Variants of a minibinder against the toxin RelE

The target is the addiction module toxin RelE from Alphaproteobacteria: MAHQTVVETPEFLRRAADIGLTDKDREDLVSHLALNPEAGVSLGGGLRKVRMARQGGGKSGGYRVLHFFRAPDMPLFLLTVFAKNEKANLSRKEQADLIKLCDLIAQTYGGGK

The starting binder, our first reference, has 78 residues: SKQEELYKLAEAFVKTDSAVEKFYLDMQFLEVAKELTKEEMLEVAEEVGKSNSPKAYKIVQFYVNASEGMRIYGPESQ

Predicted starting complex, target first:
């Protein structure tokens, strides 16, 4: 079974550090999405949101990842992440901004489209 | 100079809330940072710290502490 290529963007890495994700948490996330690139819910434009549990954290340490996935022939990009207790949802502005970023990524890295 | 370019990129980064602009600036950071040593990057961080710009300082420090600014996982990586 082929694994999907996953890219951790600088913004994702900075946000992950801000909320205290460990290297193991990030490894688990990458592995999950490499095998299940369509996980979570679609927000349009290839933008998806997936909820994850932290290593050893149980109910107190979940986080939500925003990622771009459009097709197997281009990488899946981890765009940002926030802790479950940090905010309830993305604002409309934040979501619109992320969808615009998905469009840019598709134009930049989607050569065969 | 490349240090001056990186300094200006850090300033531009903190002036925007746009996800698209931040992504573009991060790609430019990666390109410029390839031509600098860790010590040269730390010099930029110190200069940014003098400008009293904590957000810009954090951005430069991210690139000082990361060997790459983006990580790739997949069948073609290793």
């Amino acid at each position: 079974m082929a694994h999907q290529t996953v890219v951790e963007t600088p913004e994702f890495l900075r946000r992950a550090a801000d909320i205290g994700l460990t290297d193991k948490d990030r490894e688990d996330l990458v592995s999950h999405l490499a095998l299940n690139p369509e996980a979570g819910v679609s927000l349009g434009g290839g933008l998806r949101k997936v909820r994850m549990a932290r290593q050893g954290g149980g109910k107190s340490g979940g986080y939500r990842v925003l990622h771009f996935f459009r097709a197997p022939d281009m990488p899946l990009f981890l765009l940002t992440v926030f802790a479950k207790n940090e905010k309830a949802n993305l604002s409309r502005k934040e979501q619109a901004d992320l969808i615009k970023l998905c469009d840019l990524i598709a134009q930049t890295y989607g050569g065969g489209k | 100079s490349k240090q001056e370019e990186l300094y200006k990129l850090a300033e531009a980064f903190v002036k925007t809330d746009s996800a698209v602009e931040k992504f573009y600036l991060d790609m430019q950071f990666l390109e410029v940072a390839k031509e600098l040593t860790k010590e040269e990057m730390l010099e930029v961080a110190e200069e940014v710290g003098k400008s009293n710009s904590p957000k810009a300082y954090k951005i430069v420090q991210f690139y000082v502490n990361a060997s790459e600014g983006m990580r790739i996982y997949g069948p073609e990586s290793q």

Nothing here was measured; all structures and binding effects are computational predictions.

What would you expect if F13M and F62L were applied to the binder? Expect weaker binding. The ring of F62 lies against target P10, L13 and R14, whereas leucine keeps only R14, and M13 merely grazes the R14 that F13 rested on. Lost coverage of this patch is a plausible cause, though neither mutation is tested alone. The reference stays.

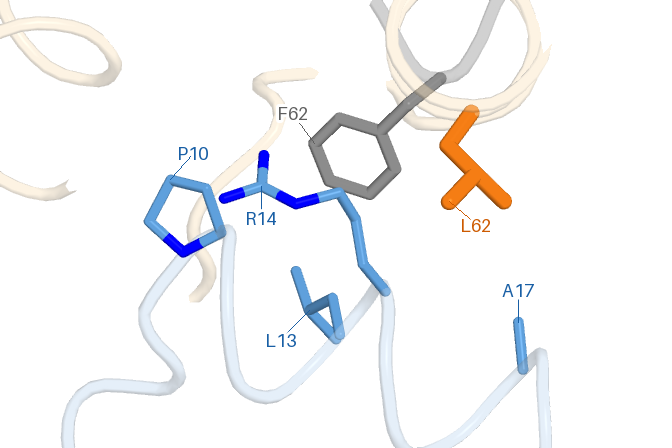
F62L beside target P10, L13, R14 and A17, with the old side chain gray, the new one orange and target residues blue. Dashes in these pictures mark polar contacts in a single prediction; the discussion ignores those that don't recur across predictions.

If A66N and Y73Q were adopted, would they be worth keeping? Yes, predicted binding improves, and this variant becomes the reference. In the binder's strand, Q73 keeps the backbone hydrogen bond to target V6, the hydrogen bond to E8 and the contact with V30, giving up tyrosine's packing against E8. Loop position 66 has no lasting target contact either way, so the contacts do not explain the gain.

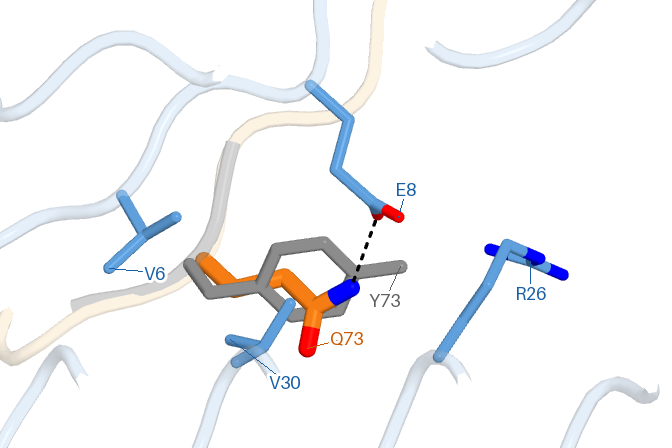
Y73Q with target V6, E8, R26 and V30.

Should we expect D26E to leave binding intact, or change it? Change it, much for the worse: the variant has no reliable predicted placement and is dropped. D26, in the binder's second helix, sits against target P10 and forms a salt bridge with R14, close to the negative E11. Glutamate keeps the charge but adds a methylene, which suggests there is little room for extra length.

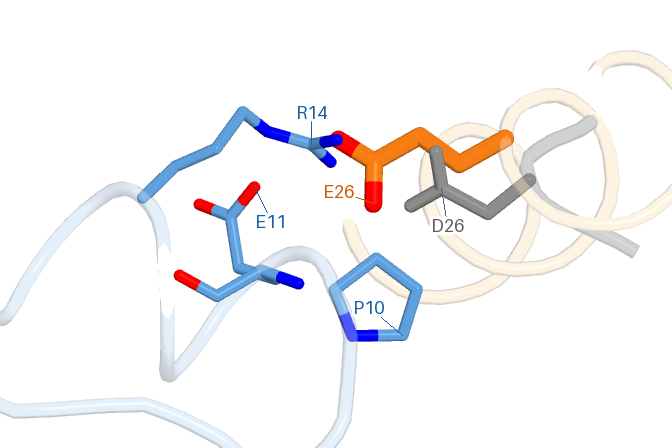
D26E laid onto the reference pose, with target P10, E11 and R14.

Is the variant with V20K, F62Q and G69F going to bind worse? Yes, far worse in the prediction, so the reference stands. K20 retains valine's contacts with target K100 and L101 and adds L104. Q62 hydrogen-bonds to target R14 but abandons P10 and L13, which F69 only brushes from the binder's loop. Lost nonpolar packing or a bulky replacement for glycine could each be responsible.

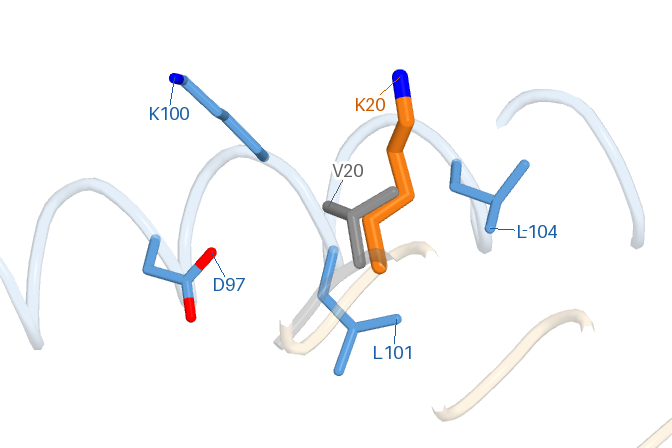
V20K with target D97, K100, L101 and L104.

Do V20I, D26E and Q73H reduce how well the binder holds on? Yes, the predicted hold is greatly reduced, and the variant is set aside. In the reference, V20 meets target K100 and L101, D26 pairs with R14, and Q73 bonds to V6 and E8; the variant's placement is too uncertain for comparison. D26E alone was similarly damaging, so we learn little about its companions.

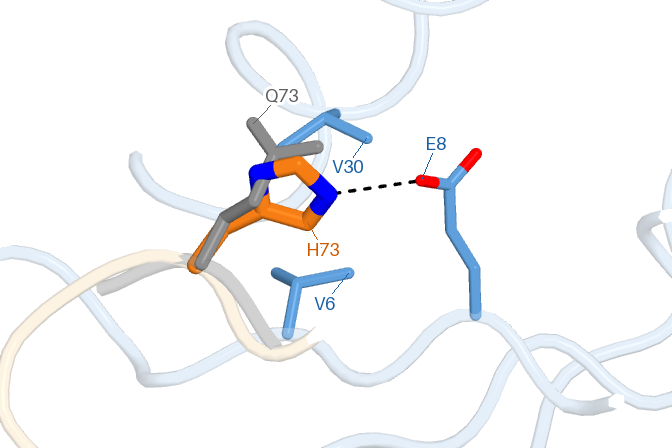
Q73H with target V6, E8 and V30.

Is the Q78Y variant worth synthesizing if the goal is tighter binding? Probably not; predicted binding looks unchanged, and the reference stays. This is the binder's last residue, where neither glutamine nor tyrosine settles against the target, so the ring presumably has nothing to grip.

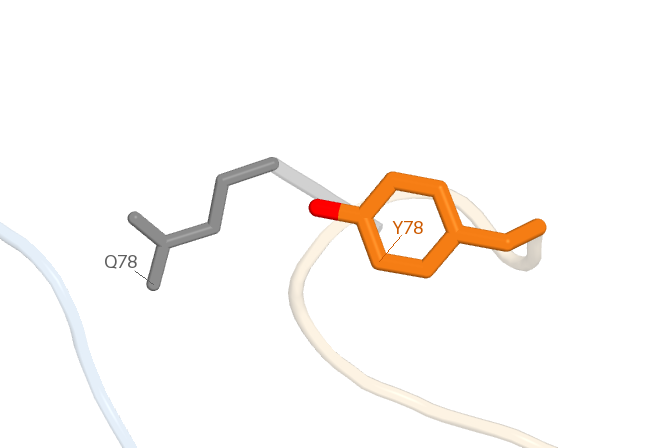
Q78Y, with the old binder laid onto the new pose and no target residue near enough to draw.

What would you expect from F23L, M70I and R71F together? Expect much weaker binding, with no dependable arrangement of the complex; none is kept. In the reference, F23 lies on the target's nonpolar L101, L104 and I105, M70 on V7 and P10, and R71 on E8 and L13, with a backbone bond to E8. Disturbing all these fits at once may be too much, but the blame cannot be divided.

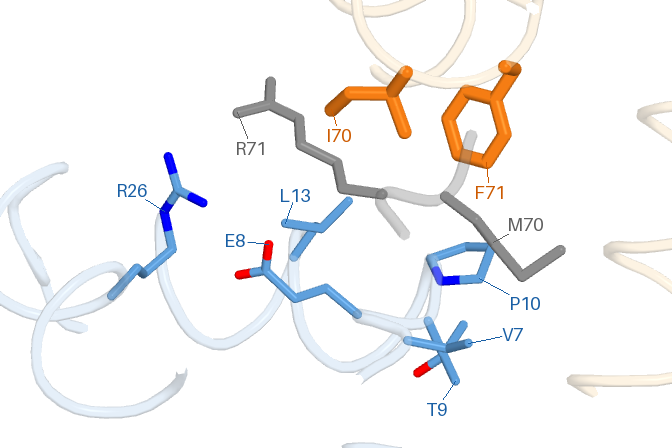
R71F and M70I laid onto the reference pose, with target V7, E8, T9, P10, L13 and R26.

If F13I were adopted, would it be worth keeping? Yes, computed binding improves, giving a new reference. In the binder's first helix, isoleucine only skims target R14, where phenylalanine pressed against it, while binder K22 gains packing on target E11. The ring is evidently dispensable, and a smaller branched side chain may let its neighbors settle better.

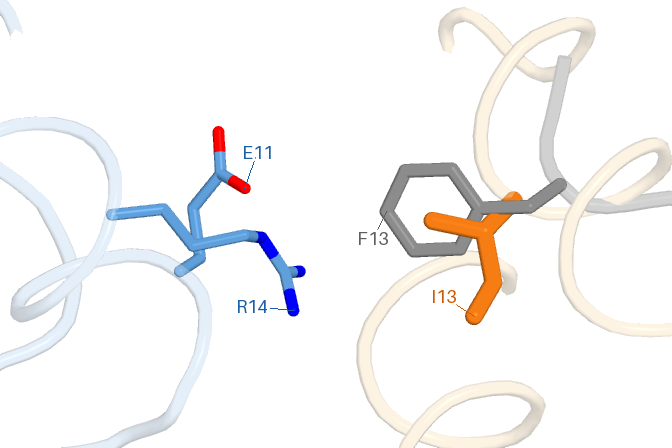
F13I with target E11 and R14.

Should we expect G69A and M70L to leave binding intact, or change it? Change it: predicted binding is far worse, and both are discarded. A69 loses glycine's faint target contacts, and L70 rests on target E8 instead of V7, T9 and P10. The binder shifts, and its D26 loses the salt bridge to target R14. This loop seems to help set the alignment of the whole interface.

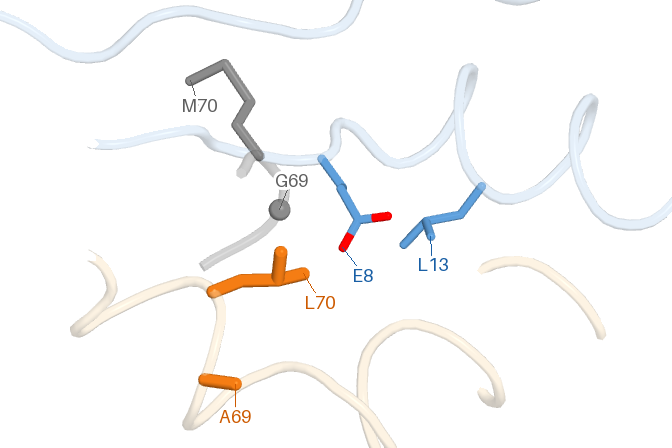
M70L and G69A with target E8 and L13, the old binder laid onto the new pose.

Is the variant with I72L and E76R going to bind worse? Yes, it is predicted to be far worse, leaving the reference in place. Strand residue I72 lightly touches target T5, V6 and V7, leucine only V7, and position 76 has no stable contact in either form. Binder M70 also loses target T9, and Q73 loses V30. Beta-branched isoleucine may support the strand better, though these modest changes hardly account for so large a drop.

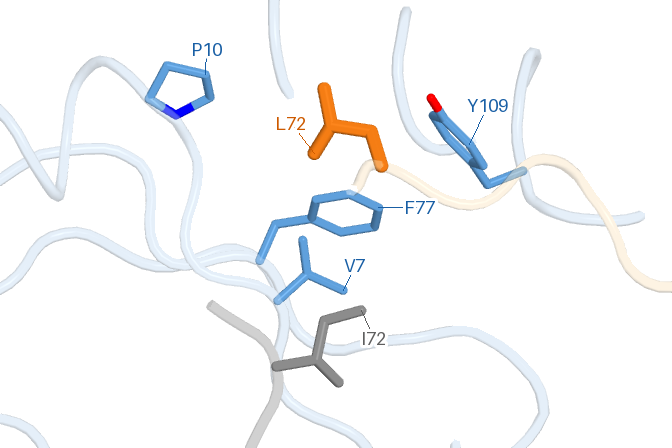
I72L with target V7, P10, F77 and Y109, the old binder laid onto the new pose.

Do Y24K, Q73Y and E76F reduce how well the binder holds on? No, the modelled hold becomes firmer, and all three enter the reference. Unlike tyrosine, K24 in the second helix reaches target L104, presumably with its hydrocarbon stem. The restored Y73 packs against and hydrogen-bonds to target E8, while F76 finds no steady partner. Binder S18 and the A19 backbone gain hydrogen bonds to target D97, replacing A19's packing there. No single mutation can take the credit.

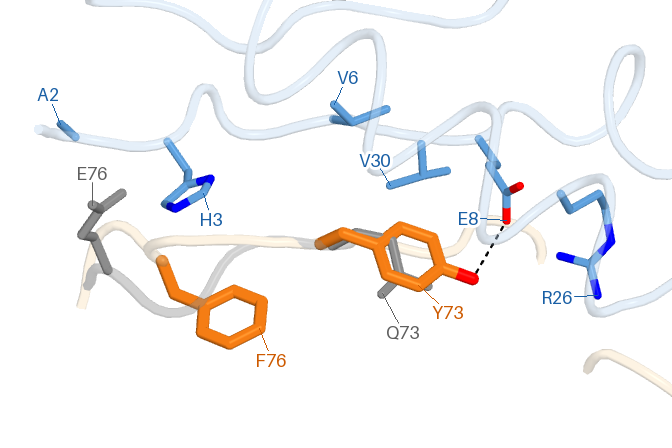
Q73Y and E76F with target A2, H3, V6, E8, R26 and V30.

Is the variant with A19W and D26F worth synthesizing for tighter binding? No, it is predicted to bind far worse, lacks a credible docked position and is not kept. In the reference, the A19 backbone bonds to target D97, and D26 fits against P10 and R14. Large rings at these two compact sites probably crowd the second helix away from the target.

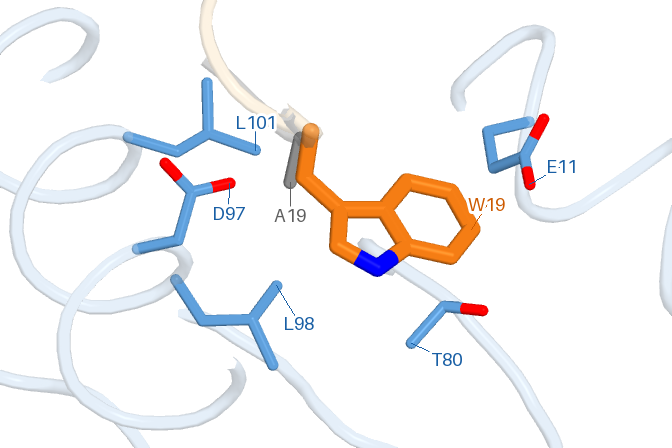
A19W laid onto the reference pose, with target E11, T80, D97, L98 and L101.

What would you expect from S18R, M27L and F62K? Expect much weaker binding, so the reference is unchanged. R18 trades serine's hydrogen bond to target D97 for a place beside the likewise positive K93. L27 loses methionine's contact with target P10, and K62 just brushes L13 and A17, where phenylalanine covered P10, L13 and R14. Repulsion and lost packing may both contribute.

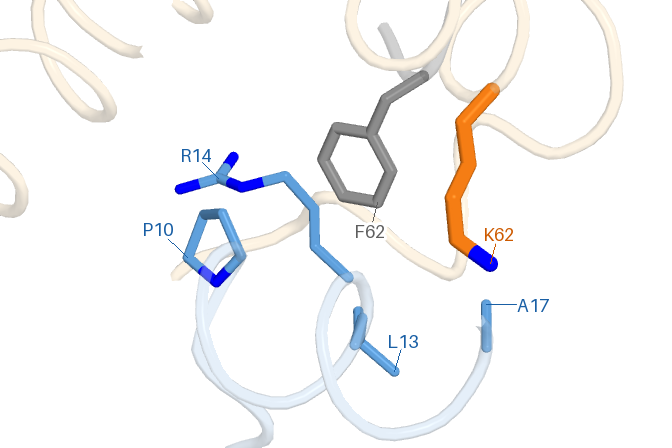
F62K with target P10, L13, R14 and A17.

If D26P and I72M were adopted, would they be worth keeping? Not especially; predicted binding barely changes, and they are left out. P26 still meets target P10 but cannot form the R14 salt bridge, while M72 adds target T5 to V7. Either the bridge matters less than compactness at position 26, or gains elsewhere, including binder A19 against target D97 and L101, offset its loss.

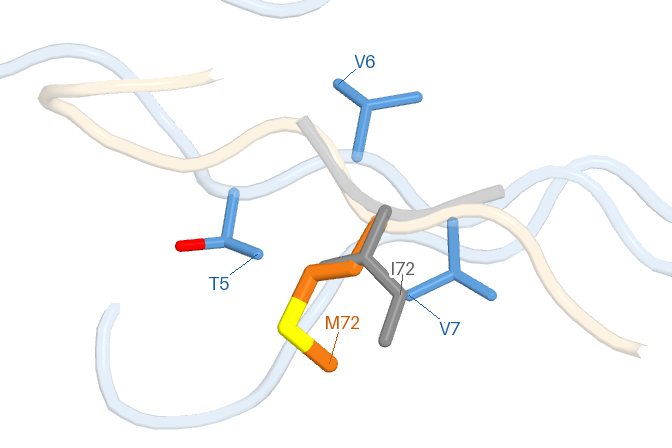
I72M with target T5, V6 and V7.

Should we expect L6F and L25A to leave binding intact, or change it? Change it, with a large predicted loss, so neither is retained. Neither helical position has a steady target contact before or after, yet binder S18 and A19 lose their hydrogen bonds to target D97. The effect is presumably indirect, perhaps through altered packing between the binder's own helices.

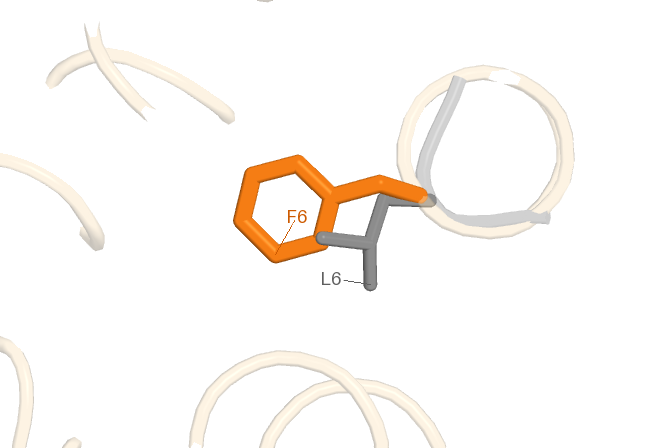
L6F, with no target residue near enough to draw.

Is the G69F variant going to bind worse? Yes, far worse by prediction, and glycine stays. G69 lies lightly along target E8, T9, P10 and L13, while the ring only grazes P10 and L13. Binder S18, I59 and M70 lose contacts with target D97, R14 and T9, respectively. All three variants replacing this glycine fare badly, suggesting that the loop needs its small size or backbone freedom.

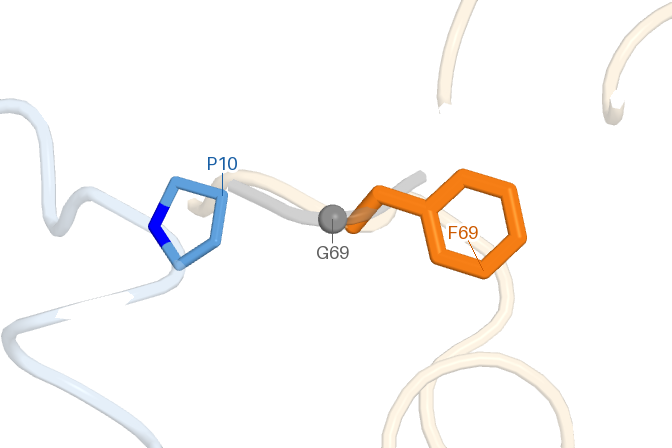
G69F with target P10.

Do K22D, F62Y and R71K reduce how well the binder holds on? Yes, the predicted hold is reduced, and the reference stands. K22 forms a salt bridge with target E11; aspartate puts a like charge there, although it pairs with R14. Y62 preserves phenylalanine's contacts, and K71 keeps the backbone bond to target E8 but stops packing against it. The charge reversal may matter, as may the hydrogen bonds lost from binder S18 and A19 to target D97.

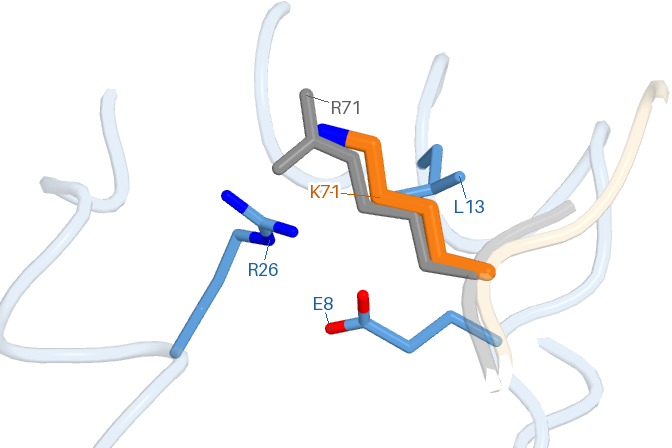
R71K with target E8, L13 and R26.

The best design carries F13I, Y24K, A66N and E76F, with position 73 back to tyrosine. It is predicted to bind far better than the start, through a confidently modelled interface.

Its sequence is: SKQEELYKLAEAIVKTDSAVEKFKLDMQFLEVAKELTKEEMLEVAEEVGKSNSPKAYKIVQFYVNNSEGMRIYGPFSQ

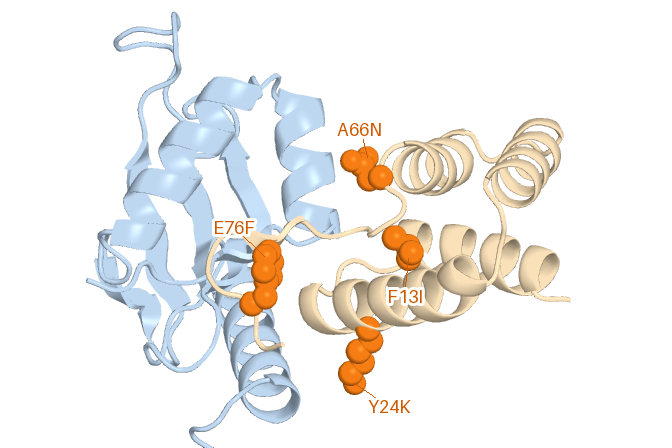
The final complex, with the target pale blue, the binder pale orange and side chains that differ from the start as orange spheres.

The predictions favor a binder that covers two largely nonpolar patches and pairs with the target's strand. Binder V20, F23 and the stem of K24 together cover target L101, L104 and I105, while aromatic F62 and flexible M27 and M70 surround target P10. Binder residues 71 to 73 supply backbone bonds to target V6 and E8, with either tyrosine or glutamine serving at 73. Around these, the best design places small S18 and A19 at target D97, positive K22 and K58 opposite target E11 and D18, and short D26 beside target R14.

The predictions argue most directly for isoleucine over phenylalanine at binder position 13, and against a longer side chain at 26 or a bulky one at 69. Less certainly, because the mutations come in groups, they discourage removing the ring at 62, replacing M70, setting like charges beside target E11 or K93, and disturbing the binder's leucines at 6 and 25.